Edits to a two-helix minibinder against a bacterial cyclase

The target is a bacterial cyclase, or possibly one domain of a longer one. The site is mostly helical and mixes small greasy residues with a proline and many charged side chains, both acidic and basic. The binder is a 92-residue minibinder that meets it with two helices. Everything reported here, structures and outcomes alike, was predicted by computation and judged at the modelled interface; nothing was measured.

Target sequence: MIRMVCRNKVADFAKWKSVFDSHSEAHNKAGLSLEDLWRGVEDSNEVVFIFKVADLDKAKAFISAPDAKEAGDRSGVIEGNYWFVE

Starting binder sequence: SRAEIRRLERQERDARREIPYFRRWIPESKEFLRELRAELRELIESGADPEEIAETREQIRLTRFYIVSLREMIPETIEELREKIRERRELQ

Predicted complex (target, then binder):
């Protein structure tokens, strides 16, 4: 089972979460289904979340597309990392 | 039930929002693809490292695949919307 582990530092969690939730159907159509989401104990604007990945090529295409960058900018993502794991 | 009708109404609103969103990203992704192709040409002409060229080729492949996926998602979302409308009307 492939998963995508994501970490974002965000400017404002509520704003970020609002934008994130508005993309849930787009995530699902890209084969990404949210499994878990956590906020940092020391910094609640550190967000860690995990997607199950149904189709690796779709997920890679989605995350590297200009759509994903615009969503990150609009939601206030300051920096982020992701890893595909199994 | 009223709860089922409300759920369908939310799904219809979401689908109606998604369709223009996917339609917007087709030309945006095509523009990105043009930029990648120009970059690839420059890398080849300059004799860049083969790994740099391969990375740009992979980005082009992924972007083309994404554009195809977007094109497929639009009629799928429209059909989903039609199904939700039909289901809601049957409950009303």
């Amino acid at each position: 089972m492939i998963r995508m582990v994501c970490r974002n530092k965000v400017a404002d969690f509520a704003k970020w979460k609002s934008v994130f939730d508005s993309h849930s159907e787009a995530h699902n159509k890209a084969g990404l289904s949210l499994e878990d989401l956590w906020r940092g104990v020391e910094d609640s604007n550190e967000v860690v979340f995990i997607f199950k990945v149904a189709d690796l090529d779709k997920a890679k295409a989605f995350i590297s597309a200009p759509d994903a960058k615009e969503a990150g900018d609009r939601s206030g993502v300051i920096e982020g990392n992701y890893w595909f794991v199994e | 039930s009223r709860a089922e009708i409300r759920r369908l109404e939310r799904q219809e609103r979401d689908a109606r929002r998604e369709i223009p969103y996917f339609r917007r990203w087709i030309p945006e992704s095509k523009e990105f693809l043009r930029e990648l192709r120009a970059e690839l040409r420059e890398l080849i002409e300059s004799g860049a490292d083969p790994e740099e060229i391969a990375e740009t080729r992979e980005q082009i492949r992924l972007t083309r695949f994404y554009i195809v996926s977007l094109r497929e998602m639009i009629p799928e979302t429209i059909e989903e919307l039609r199904e939700k409308i039909r289901e809601r009307r049957e409950l009303q």

On the target, the site ran from Asp21 to Lys29 and from Asp57 to Arg74. In the starting model, the binder's first helix placed Glu18, Tyr21, Phe22, Trp25 and Phe32 against it. Tyr21 lay on target His23 and Asp67, Phe22 on Ala26 and Lys29, Trp25 on Pro66, Asp67 and Glu70, and Phe32 on Pro66. The second helix added Arg61, Leu62, Phe65, Tyr66, Met73 and Glu80. Arg61 paired with target Asp57, Glu80 and Glu18 with Lys29, and the rest packed mainly around Asp57 to Asp67. Each variant below was built on the current lead, which at first was this design.

The first edit was Arg24Lys, on helix 1. The substitution was predicted to be neutral with respect to affinity for the target, and the lead stayed as it was. Arg24 had made only slight contact with target Glu70, and Lys24 made none that lasted. Both side chains are positively charged, and little was at stake here, which probably explains the small effect.

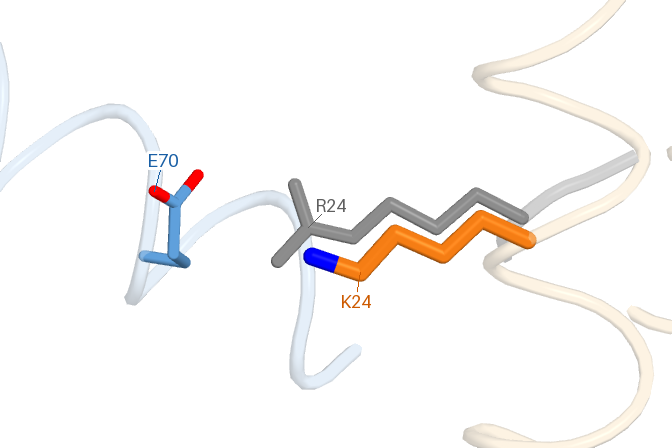
Arg24Lys near target Glu70, with the old side chain in gray, the new one in orange and the target in blue. Only one of the repeated predictions is pictured each time, with dashes for its possible hydrogen bonds; the discussion ignores those that don't recur across predictions.

The next variant was Trp25Tyr/Arg61Tyr. Judged against the current lead, its expected effect on binding was a reduction, and it was dropped. Trp25 had covered target Pro66, Asp67 and Glu70, while Arg61 had formed a salt bridge with Asp57. The model gave no dependable placement for the variant, so its new contacts could not be read. Tyr61 carries no charge to pair with Asp57, a likely cost, but the two edits were not separated.

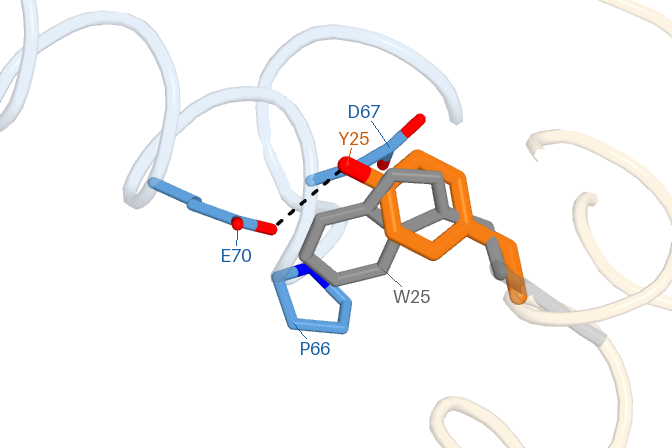
Trp25Tyr, with target Pro66, Asp67 and Glu70.

Tyr21Ala/Arg61Met followed. Computed against the current lead, it came out worse and was not kept. Tyr21 had packed on target His23 and Asp67 and hydrogen-bonded to Asp67; Arg61 had held its salt bridge with Asp57. Neither replacement can offer the same polar interactions, which may be why the model lost its grip on the binding position. Which edit mattered more is unknown.

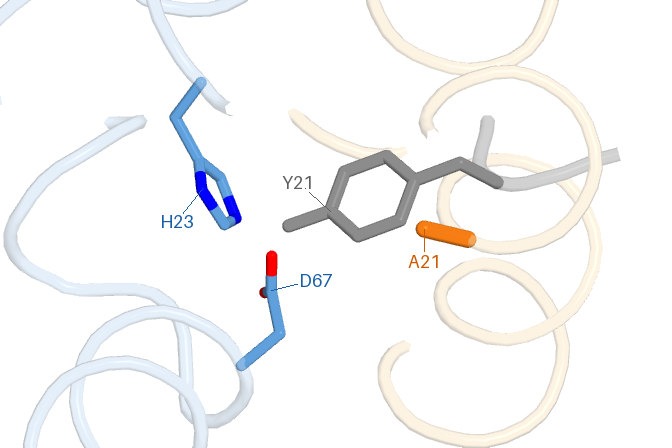
Tyr21Ala, with target His23 and Asp67.

Trp25Asn tested position 25 alone. The substitution was predicted to reduce affinity for the target, and the lead was unchanged. The broad indole over target Pro66, Asp67 and Glu70 gave way to a small, uncharged polar side chain, and the variant was not placed with any certainty. Lost packing area is the likeliest reason.

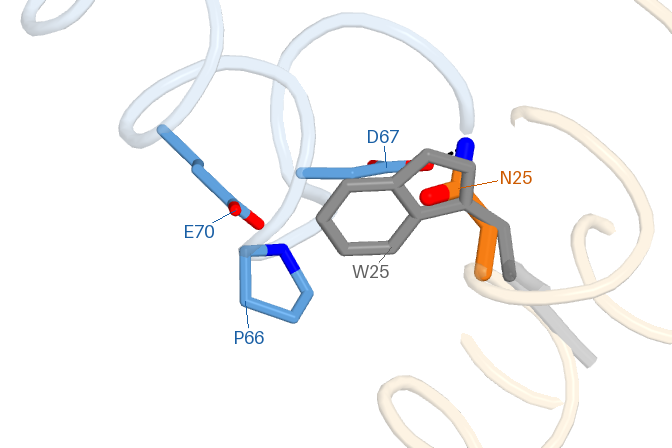
Trp25Asn, with target Pro66, Asp67 and Glu70.

Leu62Lys was a single edit on helix 2. Its modelled effect on binding, relative to the current lead, was a reduction, and it was set aside. Leu62 had packed on target Lys60 and Ala61. A lysine there brings a positive charge towards Lys60 in place of a greasy contact, which plausibly explains the result, although the variant's own pose was too uncertain to show it.

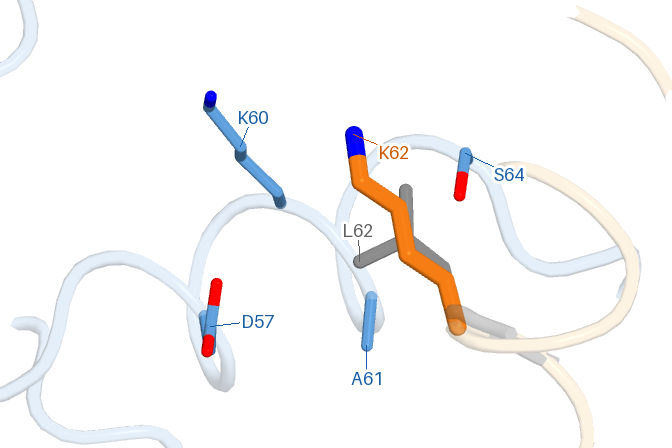
Leu62Lys laid onto the earlier design's pose, with target Asp57, Lys60, Ala61 and Ser64.

Phe32Leu/Tyr66Met changed both helices. Against the current lead, the prediction was worse, and the variant was discarded. Phe32 had packed on target Pro66. Tyr66 had packed on Ala61, Phe62, Ala65 and Asp67, with a hydrogen bond to Asp67. Both edits removed an aromatic ring, and methionine cannot replace tyrosine's hydroxyl, so lost contacts are a reasonable explanation. The model found no trustworthy pose, and the edits cannot be told apart.

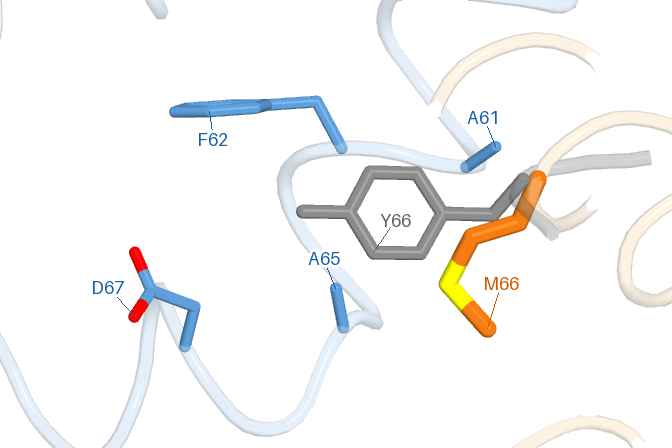
Tyr66Met, with target Ala61, Phe62, Ala65 and Asp67.

Thr56Val/Met73Ala came next, both on helix 2. The pair was predicted to enhance affinity for the target, and it became the current lead. Position 56 had no lasting target contact before or after. Met73 had packed on target Lys29, and the shorter Ala73 gave that contact up. The contacts therefore do not explain the gain, and it cannot be assigned to either edit.

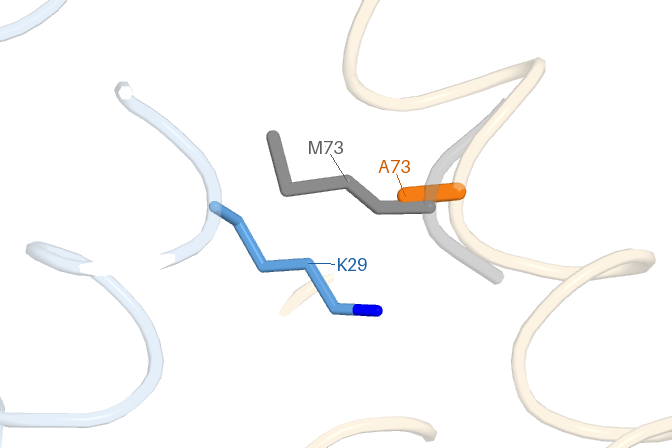
Met73Ala, with target Lys29.

Phe22Tyr/Phe32Ile was tried on that new lead. Its expected effect on binding was a large reduction, and it was rejected. Phe22 had packed on target Lys29 and Phe32 on Pro66. The edits put a polar hydroxyl at one position and a smaller, non-aromatic side chain at the other. Either could have disturbed the packing, but the variant had no reliable pose to show which did.

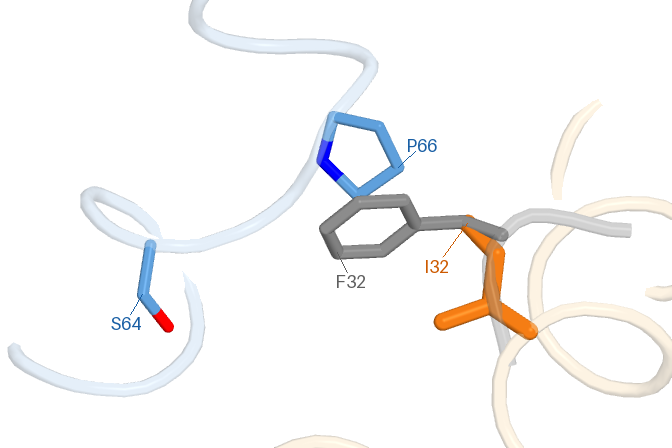
Phe32Ile, with target Ser64 and Pro66.

Phe65Ile was a single edit in the middle of helix 2. Computed against the current lead, it was far better, and it was carried forward. Phe65 had packed on target Asp57 and Lys58; Ile65 packed on Asp57 and Ala61. A more compact greasy side chain probably suits the space beside the small Ala61 better than a flat ring does.

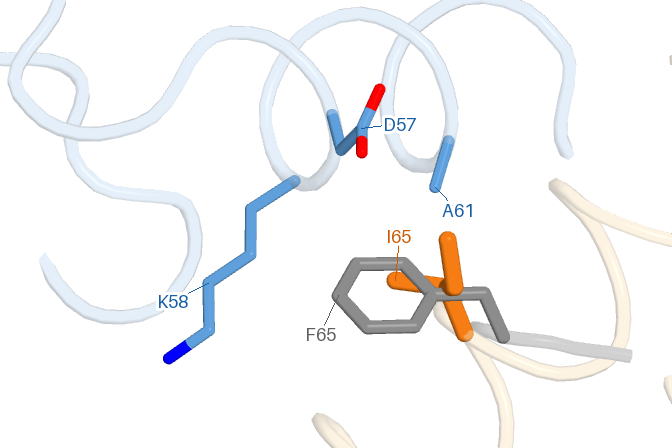
Phe65Ile, with target Asp57, Lys58 and Ala61.

Trp25Arg returned to position 25. The substitution was predicted to be neutral for affinity, and the lead was kept. Arg25 gave up the packing on target Pro66 and Glu70 but stayed against Asp67 and formed salt bridges with both Asp67 and Glu70. Elsewhere, binder Gln59 gained a hydrogen bond to the backbone of target Ser64 and Glu72 a salt bridge with Lys58, while Tyr21 lost its packing on Asp67. Charge pairing with the two acids may have made up for the lost aromatic surface, something asparagine could not do.

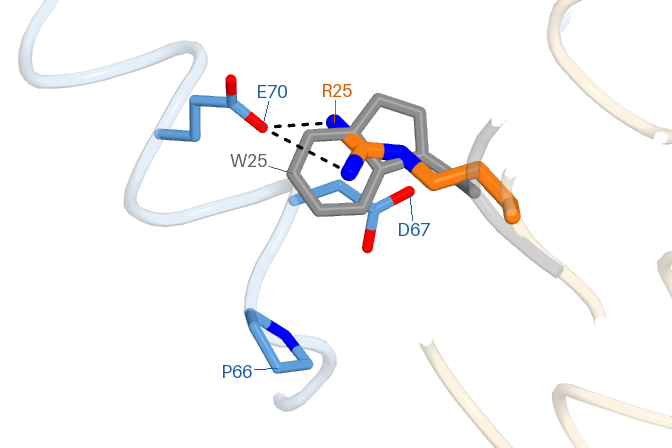
Trp25Arg, with target Pro66, Asp67 and Glu70.

Ser69Thr added one methyl group on helix 2. Relative to the current lead, its modelled effect on binding was an improvement, and it became part of the lead. Ser69 had made no lasting contact; Thr69 lightly met target Lys29 and Lys58. Binder Glu76 also gained a salt bridge with Lys29. The extra contact and the new charge pair fit the gain, though the model does not show how much each contributed.

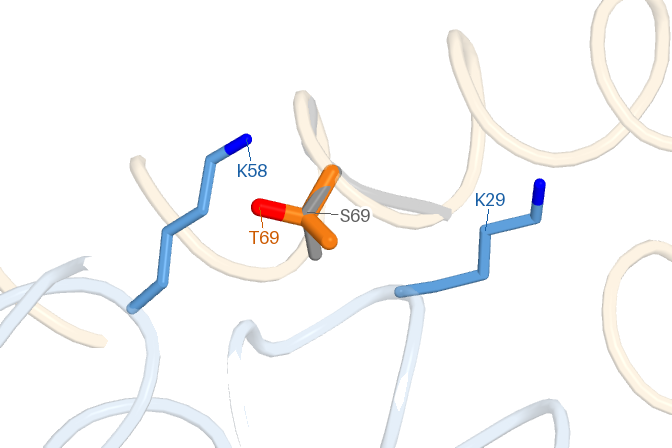
Ser69Thr, with target Lys29 and Lys58.

Asp14Asn/Glu28Lys altered two charged residues on helix 1. Against the current lead, the prediction was better, and both edits were carried forward. Asp14 had no lasting contact, whereas Asn14 lightly met target Asp21, Ser22 and Ser24. Glu28 had grazed Pro66, and Lys28 did not. Binder Glu18 gained a hydrogen bond to His23 and packing on it, and Phe22 gained packing on Glu25. Removing a negative charge near Asp21 probably helped, but the pair was never split.

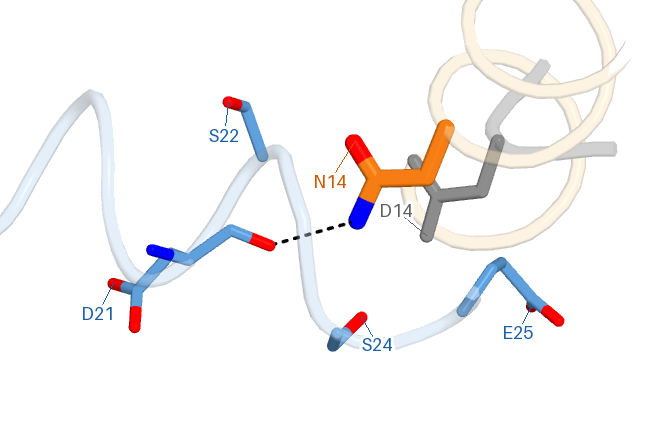
Asp14Asn, with target Asp21, Ser22, Ser24 and Glu25.

Tyr21His was then tested alone. The substitution was predicted to leave affinity about the same, and the lead did not change. His21 kept both the hydrogen bond to target Asp67 and the packing on it, but no longer packed on His23. Binder Arg17 also lost its packing on Ser22. Histidine is an aromatic that can hydrogen-bond, which likely let it stand in for tyrosine.

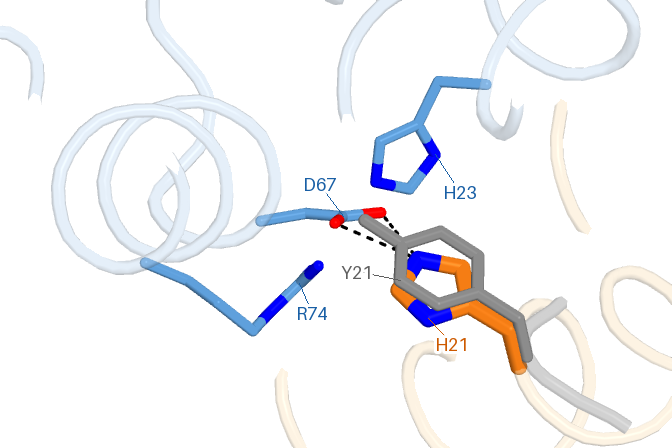
Tyr21His, with target His23, Asp67 and Arg74.

Tyr66Met/Thr77Lys brought methionine back to position 66. Its expected effect on binding, judged against the current lead, was a large reduction, and it was not adopted. Tyr66 had kept its packing on target Ala61, Phe62, Ala65 and Asp67 and its hydrogen bond to Asp67; Thr77 had only brushed Lys29. Lys77 placed a positive charge near that lysine, and Met66 lacked the hydroxyl. Either may have contributed, and the pose was again unreliable.

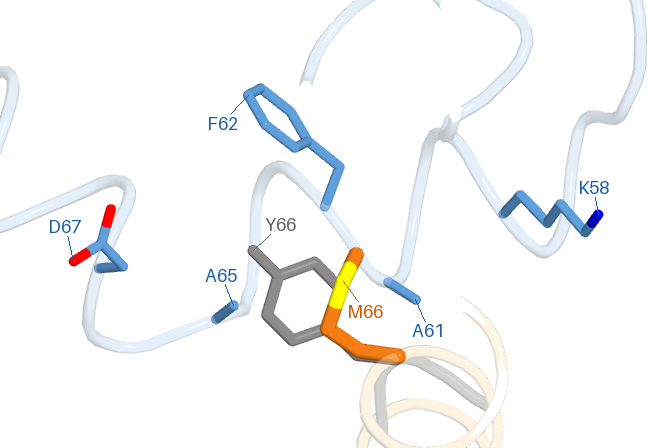
Tyr66Met, with target Lys58, Ala61, Phe62, Ala65 and Asp67.

Phe22Ser/Phe32Trp changed two aromatic positions on helix 1. Computed against the current lead, it was worse, and the lead stood. Trp32 still packed on target Pro66, but Ser22 lost every lasting contact with Glu25, Ala26 and Lys29. Binder Glu18 also lost its hydrogen bond to His23 and its packing there, while Thr77 gained a hydrogen bond to Lys29. The small, polar serine is the more likely cause, though the pair leaves that open.

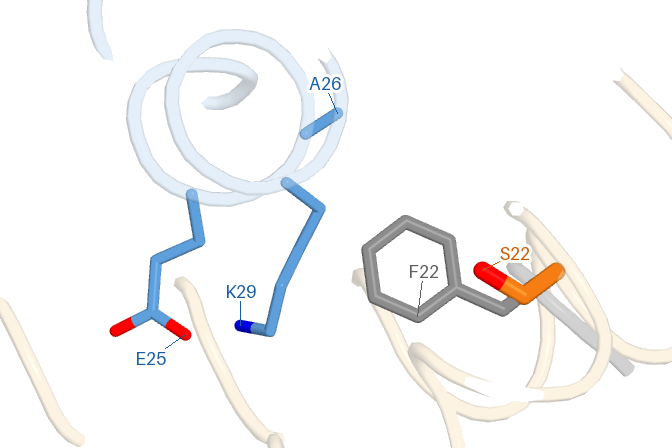
Phe22Ser, with target Glu25, Ala26 and Lys29.

Asn14His/Phe22Met was another pair on helix 1. It was predicted to reduce affinity for the target and was dropped. His14 gained packing on target Ser22 and a hydrogen bond to its backbone, but Met22 kept no lasting contact. Binder Arg17 lost Ser22, and Glu18 lost its packing on His23 and Glu25. New contacts from Tyr66 to Pro66, and from Glu76 and Thr77 to Lys29, did not make up the difference. The lost ring at position 22 may be the reason, but the edits were not separated.

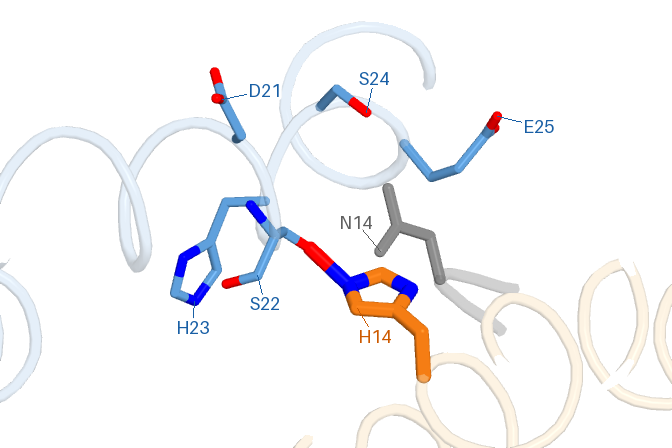
Asn14His, with target Asp21, Ser22, His23, Ser24 and Glu25.

Tyr21Thr was a single edit. Its modelled effect on binding was a reduction, and the lead remained. Thr21 made no lasting contact, so the packing on target His23 and Asp67 and the hydrogen bond to Asp67 all went. Binder Glu18 lost its hydrogen bond to His23 as well. Threonine is polar but small and has no ring, so it probably could not cover the same surface.

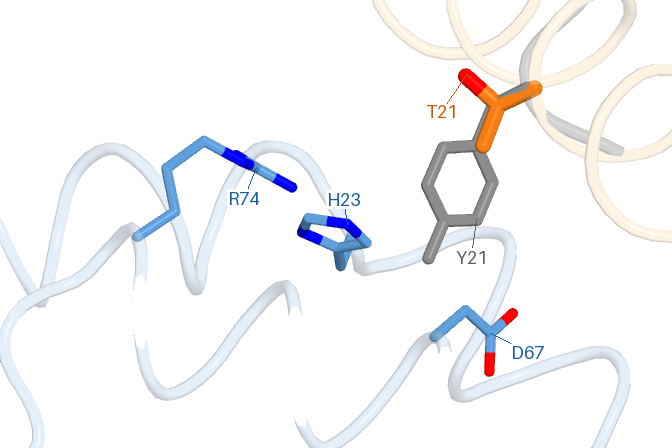
Tyr21Thr, with target His23, Asp67 and Arg74.

Ile65Phe put the original residue back at position 65. Against the current lead, the prediction was far worse, and isoleucine was kept. Phe65 packed on target Asp57 and Lys58 but lost Ala61. On helix 1, Glu18 lost its hydrogen bond to His23 and Phe22 its packing on Glu25. The bulkier ring probably fits poorly beside Ala61, in keeping with the earlier change in the other direction.

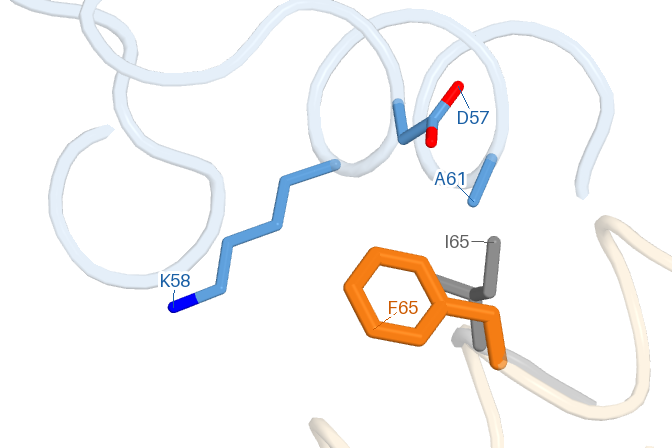
Ile65Phe, with target Asp57, Lys58 and Ala61.

The best design overall was therefore the lead carrying Asp14Asn, Glu28Lys, Thr56Val, Phe65Ile, Ser69Thr and Met73Ala. It was predicted to be far better than the starting design, with a confidently modelled interface.

Best binder sequence: SRAEIRRLERQERNARREIPYFRRWIPKSKEFLRELRAELRELIESGADPEEIAEVREQIRLTRIYIVTLREAIPETIEELREKIRERRELQ

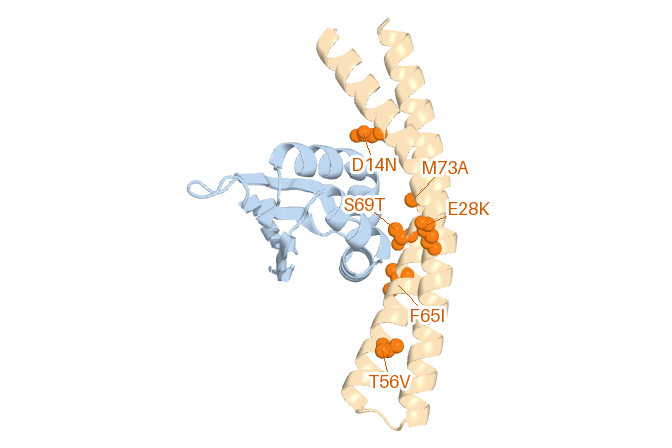
The whole complex, target in pale blue and binder in pale orange, with the side chains that differ from the start as orange spheres.

Taken together, the predictions favor a binder that covers this site with both helices. Position 65 gave the clearest lesson: it wants a compact greasy side chain beside target Ala61 and Asp57, and phenylalanine is best avoided. Position 62, near Lys60, favors leucine over lysine. Position 21 wants an aromatic that can hydrogen-bond to Asp67; tyrosine and histidine were about equal, and threonine was worse. Position 25 faces Pro66, Asp67 and Glu70 and accepts either a broad tryptophan or a charged arginine, but not asparagine. Threonine at 69 is favored over serine.

Other lessons are less certain because the edits came in pairs. Phenylalanine at 22 and 32, tyrosine at 66 and arginine at 61 look worth keeping, since every variant that changed them was predicted to be worse, yet none was changed alone. The gains from Asn14 with Lys28, and from Val56 with Ala73, belong to the pairs. Around target Lys29, acidic residues such as Glu76 and Glu80 suit the charge, and adding a lysine nearby looks risky.